Q: The target is the OCT domain of the GTPase Obg from Ureaplasma parvum serovar 3: KSKELDKTIEIIKVDDHIFEVFGEYLKYWAHRIPLKTQDNLIRFNQKLQSINFNQQLLQAGAVAGDSIKIYDITLEFEE

The starting binder is this nanobody, numbered sequentially along its chain: EVQLVESGGGVVQPGGSLRLSCAASGFTLDFYAVYWYRQAAGIERELIASIIFPVFAYYVDSVKGRFTISRDNSENTMYLQMNSLRAEDTGLYYCAAKELDGPDVFGGLTYWGQGTLVTVSS

Co-folded model of the target and the binder:
Amino acid sequence: KSKELDKTIEIIKVDDHIFEVFGEYLKYWAHRIPLKTQDNLIRFNQKLQSINFNQQLLQAGAVAGDSIKIYDITLEFEE
Amino acid sequence: EVQLVESGGGVVQPGGSLRLSCAASGFTLDFYAVYWYRQAAGIERELIASIIFPVFAYYVDSVKGRFTISRDNSENTMYLQMNSLRAEDTGLYYCAAKELDGPDVFGGLTYWGQGTLVTVSS
Repeated sequence: KSKELDKTIEIIKVDDHIFEVFGEYLKYWAHRIPLKTQDNLIRFNQKLQSINFNQQLLQAGAVAGDSIKIYDITLEFEE
Repeated sequence: EVQLVESGGGVVQPGGSLRLSCAASGFTLDFYAVYWYRQAAGIERELIASIIFPVFAYYVDSVKGRFTISRDNSENTMYLQMNSLRAEDTGLYYCAAKELDGPDVFGGLTYWGQGTLVTVSS
């Protein structure tokens, strides 16, 4: 069951310049890829790319400088 | 040939600001992940900020809201803006860049700068 995670995500603007992101796929990887190494930062970015994450953020209205919260991870959108 | 050269370190009072620069030569930063690390005396070098292609910055909690990583591809330079400095920010600061191009980025080379010293004295 855990082998085939639902990749759909929900992006919610929760404040000016702050978006939260929810979804099984990103939750799974956010908890398993600690972002303390160069390689793991690349690994997590590859998970984001696999779901076309940047395009979904743009469609949700994100602009450069906005905070993107994915469970315990906070990223800053840079364009 | 390939070099990263940091500059901008110095002595500053708590609450002050510094802007570090890291100029790249021998390659272009366009498709590199870029990083800043710091190393306090007696401690392992720690990652504090990064920009990963295509477009995310990541910061560790201890600097979030105070430090801003950026890059200017036309100048082939990355930056670290450091605000609200604290004594615990004292250390040697290194820039690094890792190639993201190619089929196996996890075995790729990381280029390191020589470090620039930041001292926050009370």

A: All structures and outcomes here are computed predictions, with no binding measurements behind them.

Q: Binder Y35, in CDR1, rests against target Q38 and L41. What does Y35H do?

A: The predicted effect is negative, so the starting design remains the current lead. The candidate has no reliable bound arrangement. Histidine is smaller and more polar than tyrosine, and may cover target L41 less well.

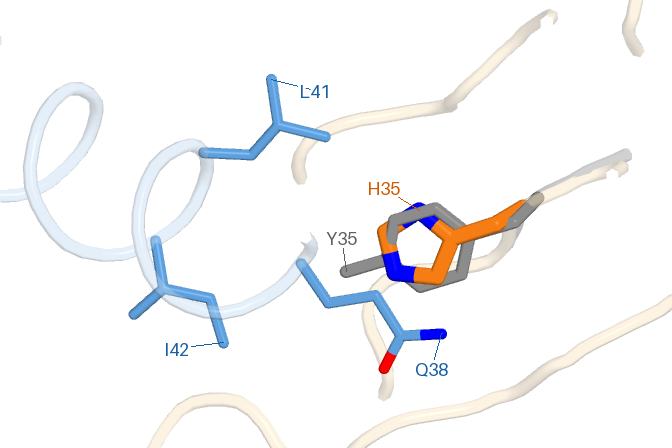
Y35H beside target Q38, L41 and I42, with the old side chain gray, the new one orange and target residues blue. Throughout, dashed lines are the polar contacts of just the one model drawn; the discussion ignores those that don't recur across predictions.

Q: Binder S50, in CDR2, only grazes target L41. How does S50R fare?

A: It scores far below the current lead, and its placement on the target is uncertain. A long, charged arginine probably cannot fit beside this nonpolar patch.

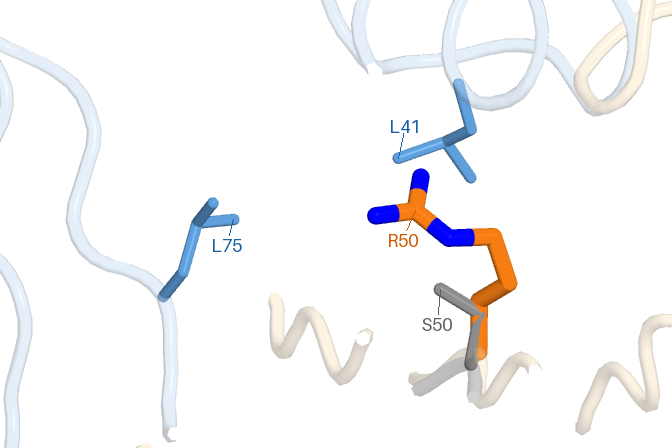
S50R laid onto the earlier design's pose, with target L41 and L75.

Q: What about L100K, where the binder's CDR3 leucine touches target I42?

A: Predicted affinity is essentially unchanged, and leucine stays. The lysine finds no lasting partner, and binder V105 also loses touch with target I42, which suggests that these contacts contribute little.

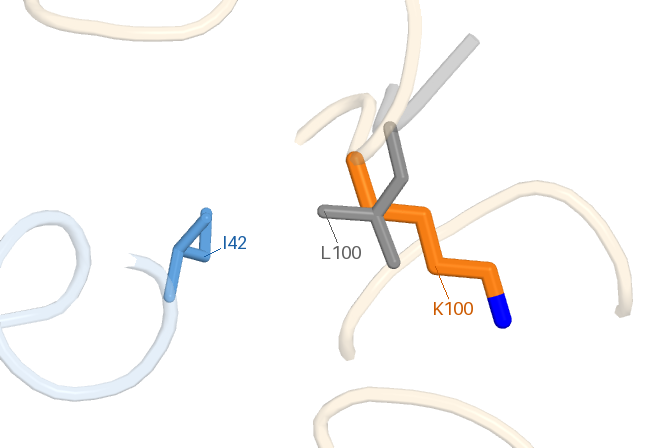
L100K next to target I42.

Q: Binder F106, also in CDR3, lies across target D39, I42, R43 and Q46. What happens with F106R?

A: The candidate scores about level with the current lead and is not kept. Arginine makes no consistent contact, and binder V55 parts from target E79. Despite its many neighbours, the ring seems dispensable.

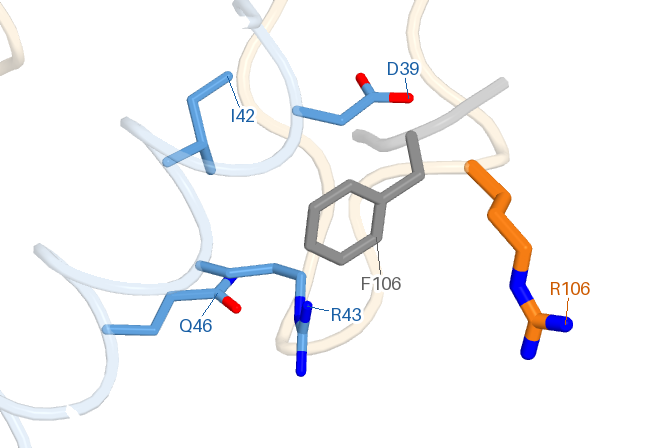
F106R with target D39, I42, R43 and Q46.

Q: In CDR2, binder Y58 sits against target L35, L41 and L75. What does Y58K do?

A: Predicted affinity falls sharply, and no dependable binding mode emerges. The three leucines form a hydrophobic surface that likely suits an aromatic ring much better than a charged lysine.

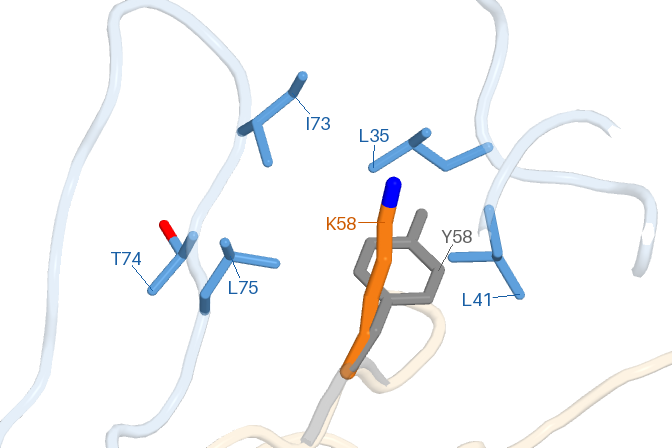
Y58K laid onto the earlier design's pose, with target L35, L41 and L75.

Q: Suppose the binder's ring over target D39, I42, R43 and Q46 becomes a serine, F106S?

A: The predicted effect is neutral, and the current lead stands. Serine just brushes target D39. Binder F53 loses its backbone hydrogen bond to target N45, while binder V55 and F56 lose contact with target E79 and N54, respectively. Side-chain size appears to matter little at 106.

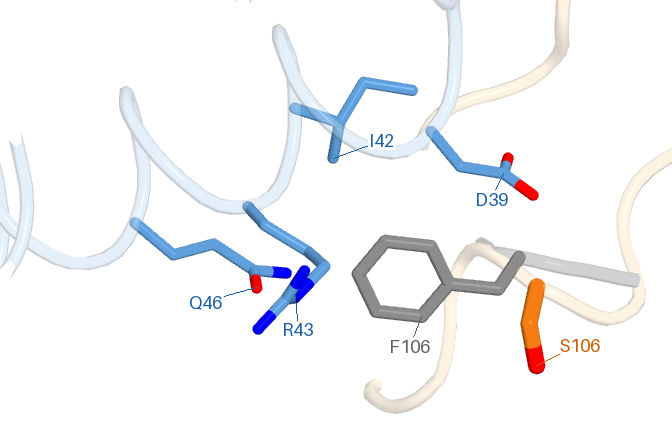
F106S with target D39, I42, R43 and Q46.

Q: Binder V55, in CDR2, touches target N54, F77 and E79 and pairs backbone to backbone with E78. How does V55S compare?

A: It is predicted to boost binding and becomes the current lead. Serine keeps the F77 contact and E78 pairing, and hydrogen bonds to target N54. The backbone of binder G107 also gains a bond to target D39. A small hydroxyl side chain plausibly suits these mostly polar neighbours better than valine.

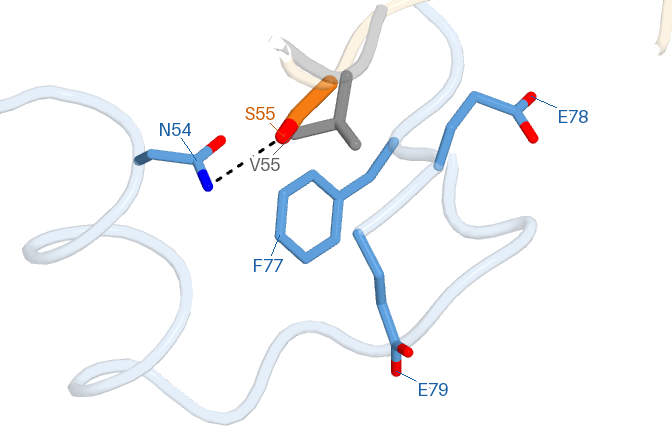
V55S among target N54, F77, E78 and E79.

Q: What about Y35F, which removes the hydroxyl from the binder ring against target Q38 and L41?

A: Predicted affinity rises, so F35 joins S55 in the current lead. Phenylalanine keeps both contacts, and binder K98 now touches target Q38. The ring seems to be the useful part, while the hydroxyl may be costly to bury.

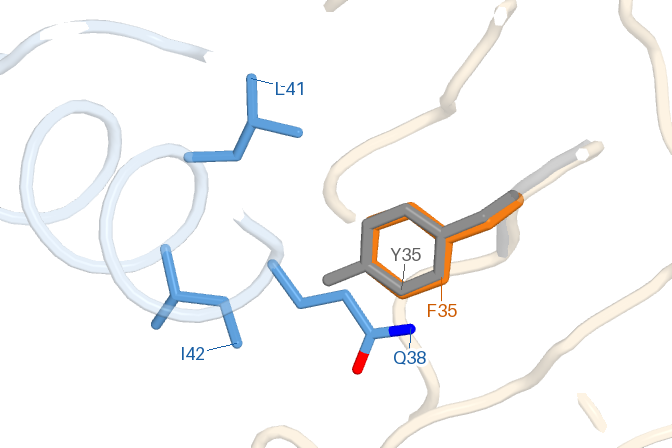
Y35F beside target Q38, L41 and I42.

Q: And if that phenylalanine on target Q38 and L41 becomes glutamate, F35E?

A: The predicted effect is strongly negative, leaving no trustworthy pose. Taken with the histidine result, this suggests that binder position 35 prefers a nonpolar ring and tolerates a negative charge poorly.

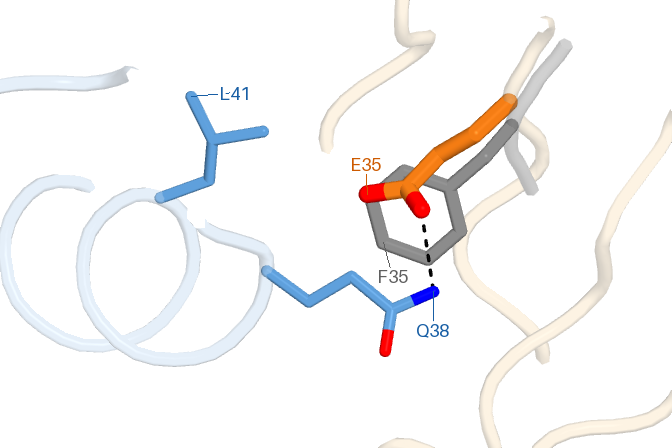
F35E beside target Q38 and L41.

Q: Binder S55 hydrogen bonds to target N54, touches F77 and pairs with the E78 backbone. What does S55E do?

A: It is predicted to diminish binding. Glutamate keeps the backbone pairing and touches N54, but the hydrogen bond to N54 and the F77 contact disappear. Its length may fit poorly, and target E78 and E79 may repel its charge.

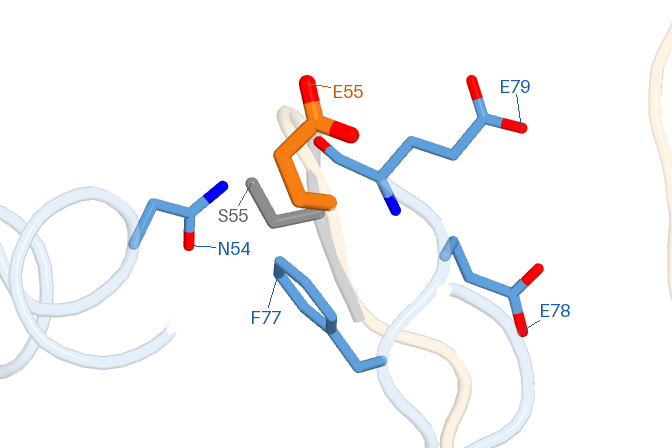
S55E among target N54, F77, E78 and E79.

Q: Binder F56, in CDR2, nestles among target L48, F53, L57, L75 and F77. How does F56I fare?

A: This candidate scores below the current lead. Isoleucine reaches only L75, although binder A33 and S55 gain contacts with target I42 and E79, respectively. The shorter, branched side chain probably leaves the hydrophobic pocket underfilled.

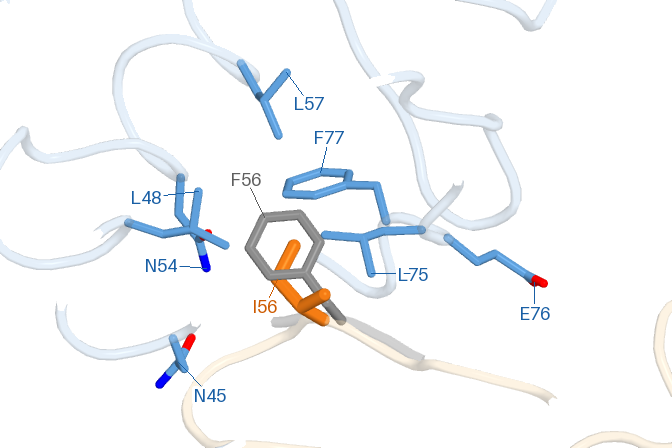
F56I with target L48, L57, L75 and F77.

Q: Nearby, binder I52 leans on target L41 and N45. What comes of I52M?

A: Predicted affinity holds about steady, and isoleucine stays. Methionine touches the same two residues. Binder A33 picks up target I42 and binder S55 picks up target E79, while binder K98 leaves target Q38. Either nonpolar side chain appears adequate.

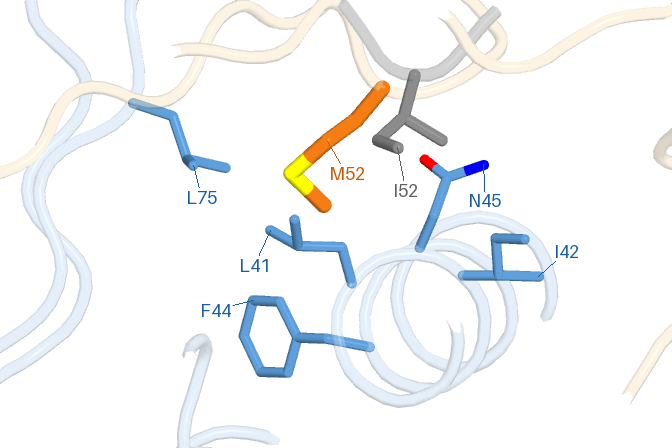
I52M with target L41, I42, F44 and N45.

Q: The binder's own F53, in CDR2, hydrogen bonds to target N45 through its backbone. What about F53P?

A: The predicted effect is positive, and the replacement is carried forward. Proline keeps that bond while the surrounding contacts shift. The binder's P54 backbone bonds to target N54, its S55 bonds to target N45, and its framework L47 meets target T37. Binder F56 loses target F53, L57 and F77. Proline may favor a loop shape that better aligns the polar groups.

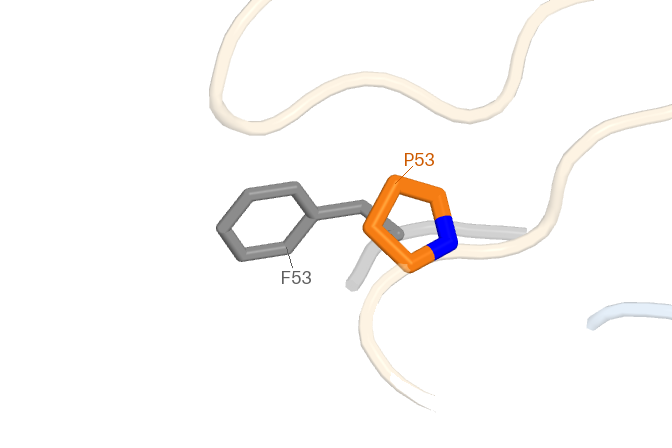
F53P on the binder, with no target residue close enough to be drawn.

Q: Binder Y59, in CDR2, touches target E76 and hydrogen bonds to it. What does Y59K do?

A: Predicted affinity falls. Lysine stays against E76 and forms a salt bridge, but binder L47 loses target T37 and binder A57 no longer rests on E76. A flexible charge pair may not repay the loss of the ring and those contacts.

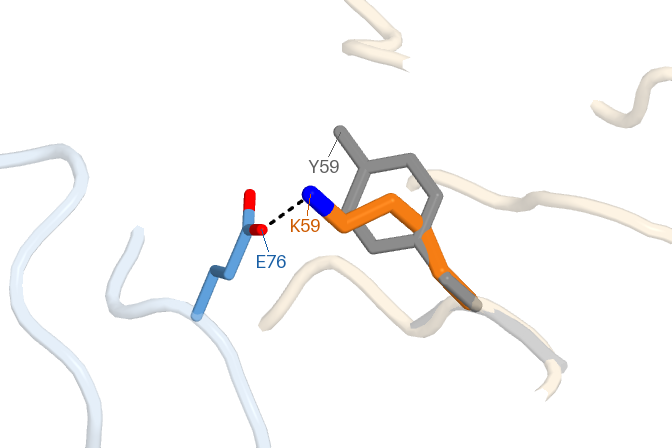
Y59K next to target E76.

Q: Binder P54, in CDR2, makes a backbone hydrogen bond to target N54. How does P54G compare?

A: It scores above the current lead and takes its place. Glycine retains that bond, while binder P53 loses its bond to target N45. The contacts do not explain the gain, though glycine's flexibility might relax the turn.

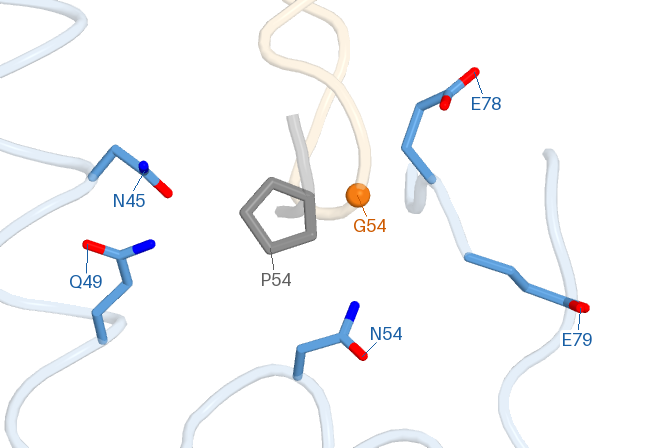
P54G with target N45, Q49, N54, E78 and E79.

Q: In this lead, binder F106 still covers target D39, I42, R43 and Q46. What does F106S do here?

A: It makes no appreciable difference to predicted binding, and phenylalanine stays. Serine has no stable contact, binder V105 leaves target I42, and binder K98 gains target Q38. Again the position looks tolerant.

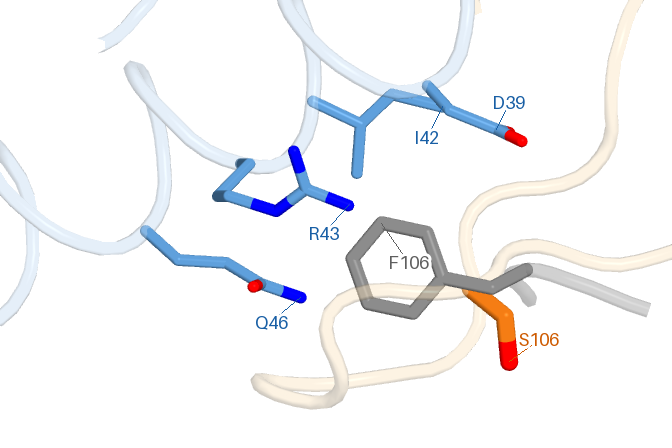
F106S near target D39, I42, R43 and Q46.

Q: Binder S50 still has only glancing contact with target L41. What about S50W?

A: Predicted affinity falls steeply. Tryptophan reaches target L41 and L75, and binder F56 trades target L41 for F53, N54 and L57. Binder L47 loses target T37, and binder S55 loses its bond to target N45. The bulky ring probably makes its contacts by displacing other parts of the interface.

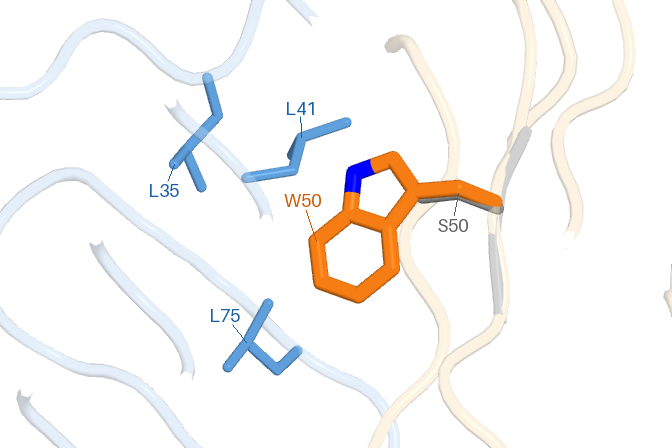
S50W with target L35, L41 and L75.

Q: Binder S55 now hydrogen bonds to target N45 and pairs with the E78 backbone. How does S55I fare?

A: The replacement is predicted to diminish binding. Isoleucine keeps the pairing, touches target N54 and bonds to it through the backbone, but the N45 bond is gone. Binder Y59 gains packing against target E76 as binder A57 loses it, and binder L100 leaves target I42. Like valine and glutamate, isoleucine points to a preference for a small hydroxyl side chain here.

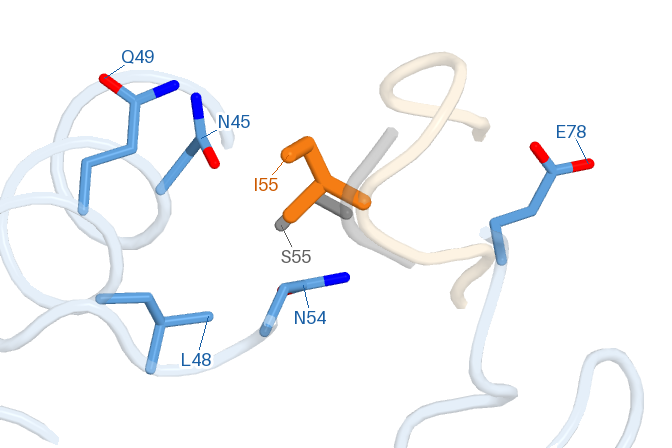
S55I among target N45, L48, N54 and E78.

Q: What happens with S50Y, at the binder serine that skims target L41?

A: It scores far below the current lead. Tyrosine settles against L41, but binder F56 loses that residue, and binder L47 and A57 lose their packing against target T37 and E76, respectively. As with arginine and tryptophan, lack of room is the likely cause.

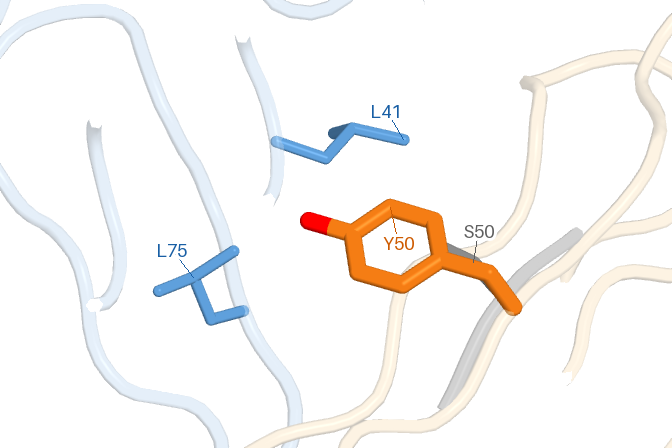
S50Y with target L41 and L75.

Q: Which candidate is best overall?

A: The one carrying Y35F, F53P, P54G and V55S. It scores far above the starting design and has a confidently predicted interface: EVQLVESGGGVVQPGGSLRLSCAASGFTLDFYAVFWYRQAAGIERELIASIIPGSFAYYVDSVKGRFTISRDNSENTMYLQMNSLRAEDTGLYYCAAKELDGPDVFGGLTYWGQGTLVTVSS

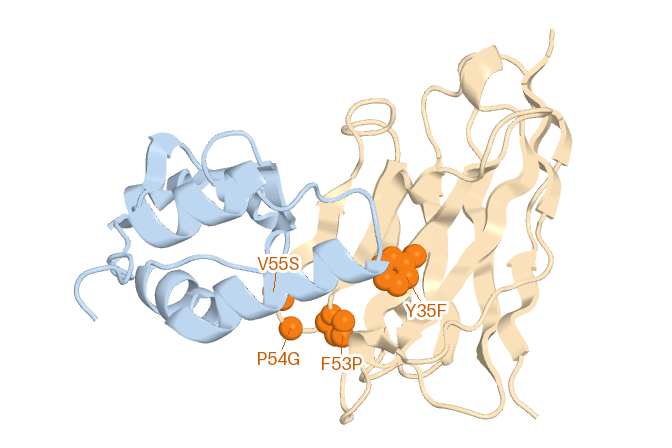
The whole final complex, with the target pale blue, the binder pale orange and side chains that differ from the start as orange spheres.

Q: What does this target want from a binder?

A: The predictions favor aromatic rings on its leucine-rich surface: binder F35 against target Q38 and L41, binder F56 against target L41, L48 and L75, and binder Y58 against target L35, L41 and L75. They also favor a CDR2 turn of P53, G54 and S55, with the serine hydrogen bonding to target N45, and tyrosine at binder 59 bonding to target E76.

The backbones of binder S55 and A57 pair with target E78 and E76. Binder Y37 and T110 hydrogen bond to target Q38, and binder K98 forms a salt bridge with target D39, though no replacement tests those three. Binder positions 52, 100 and 106 tolerate the replacements tried.

On the binder, the predictions disfavor bulk at 50, histidine or glutamate at 35, branched or acidic side chains at 55, isoleucine at 56, and lysine at 58 or 59. They favor keeping position 50 small, even when a larger side chain would touch more of the target.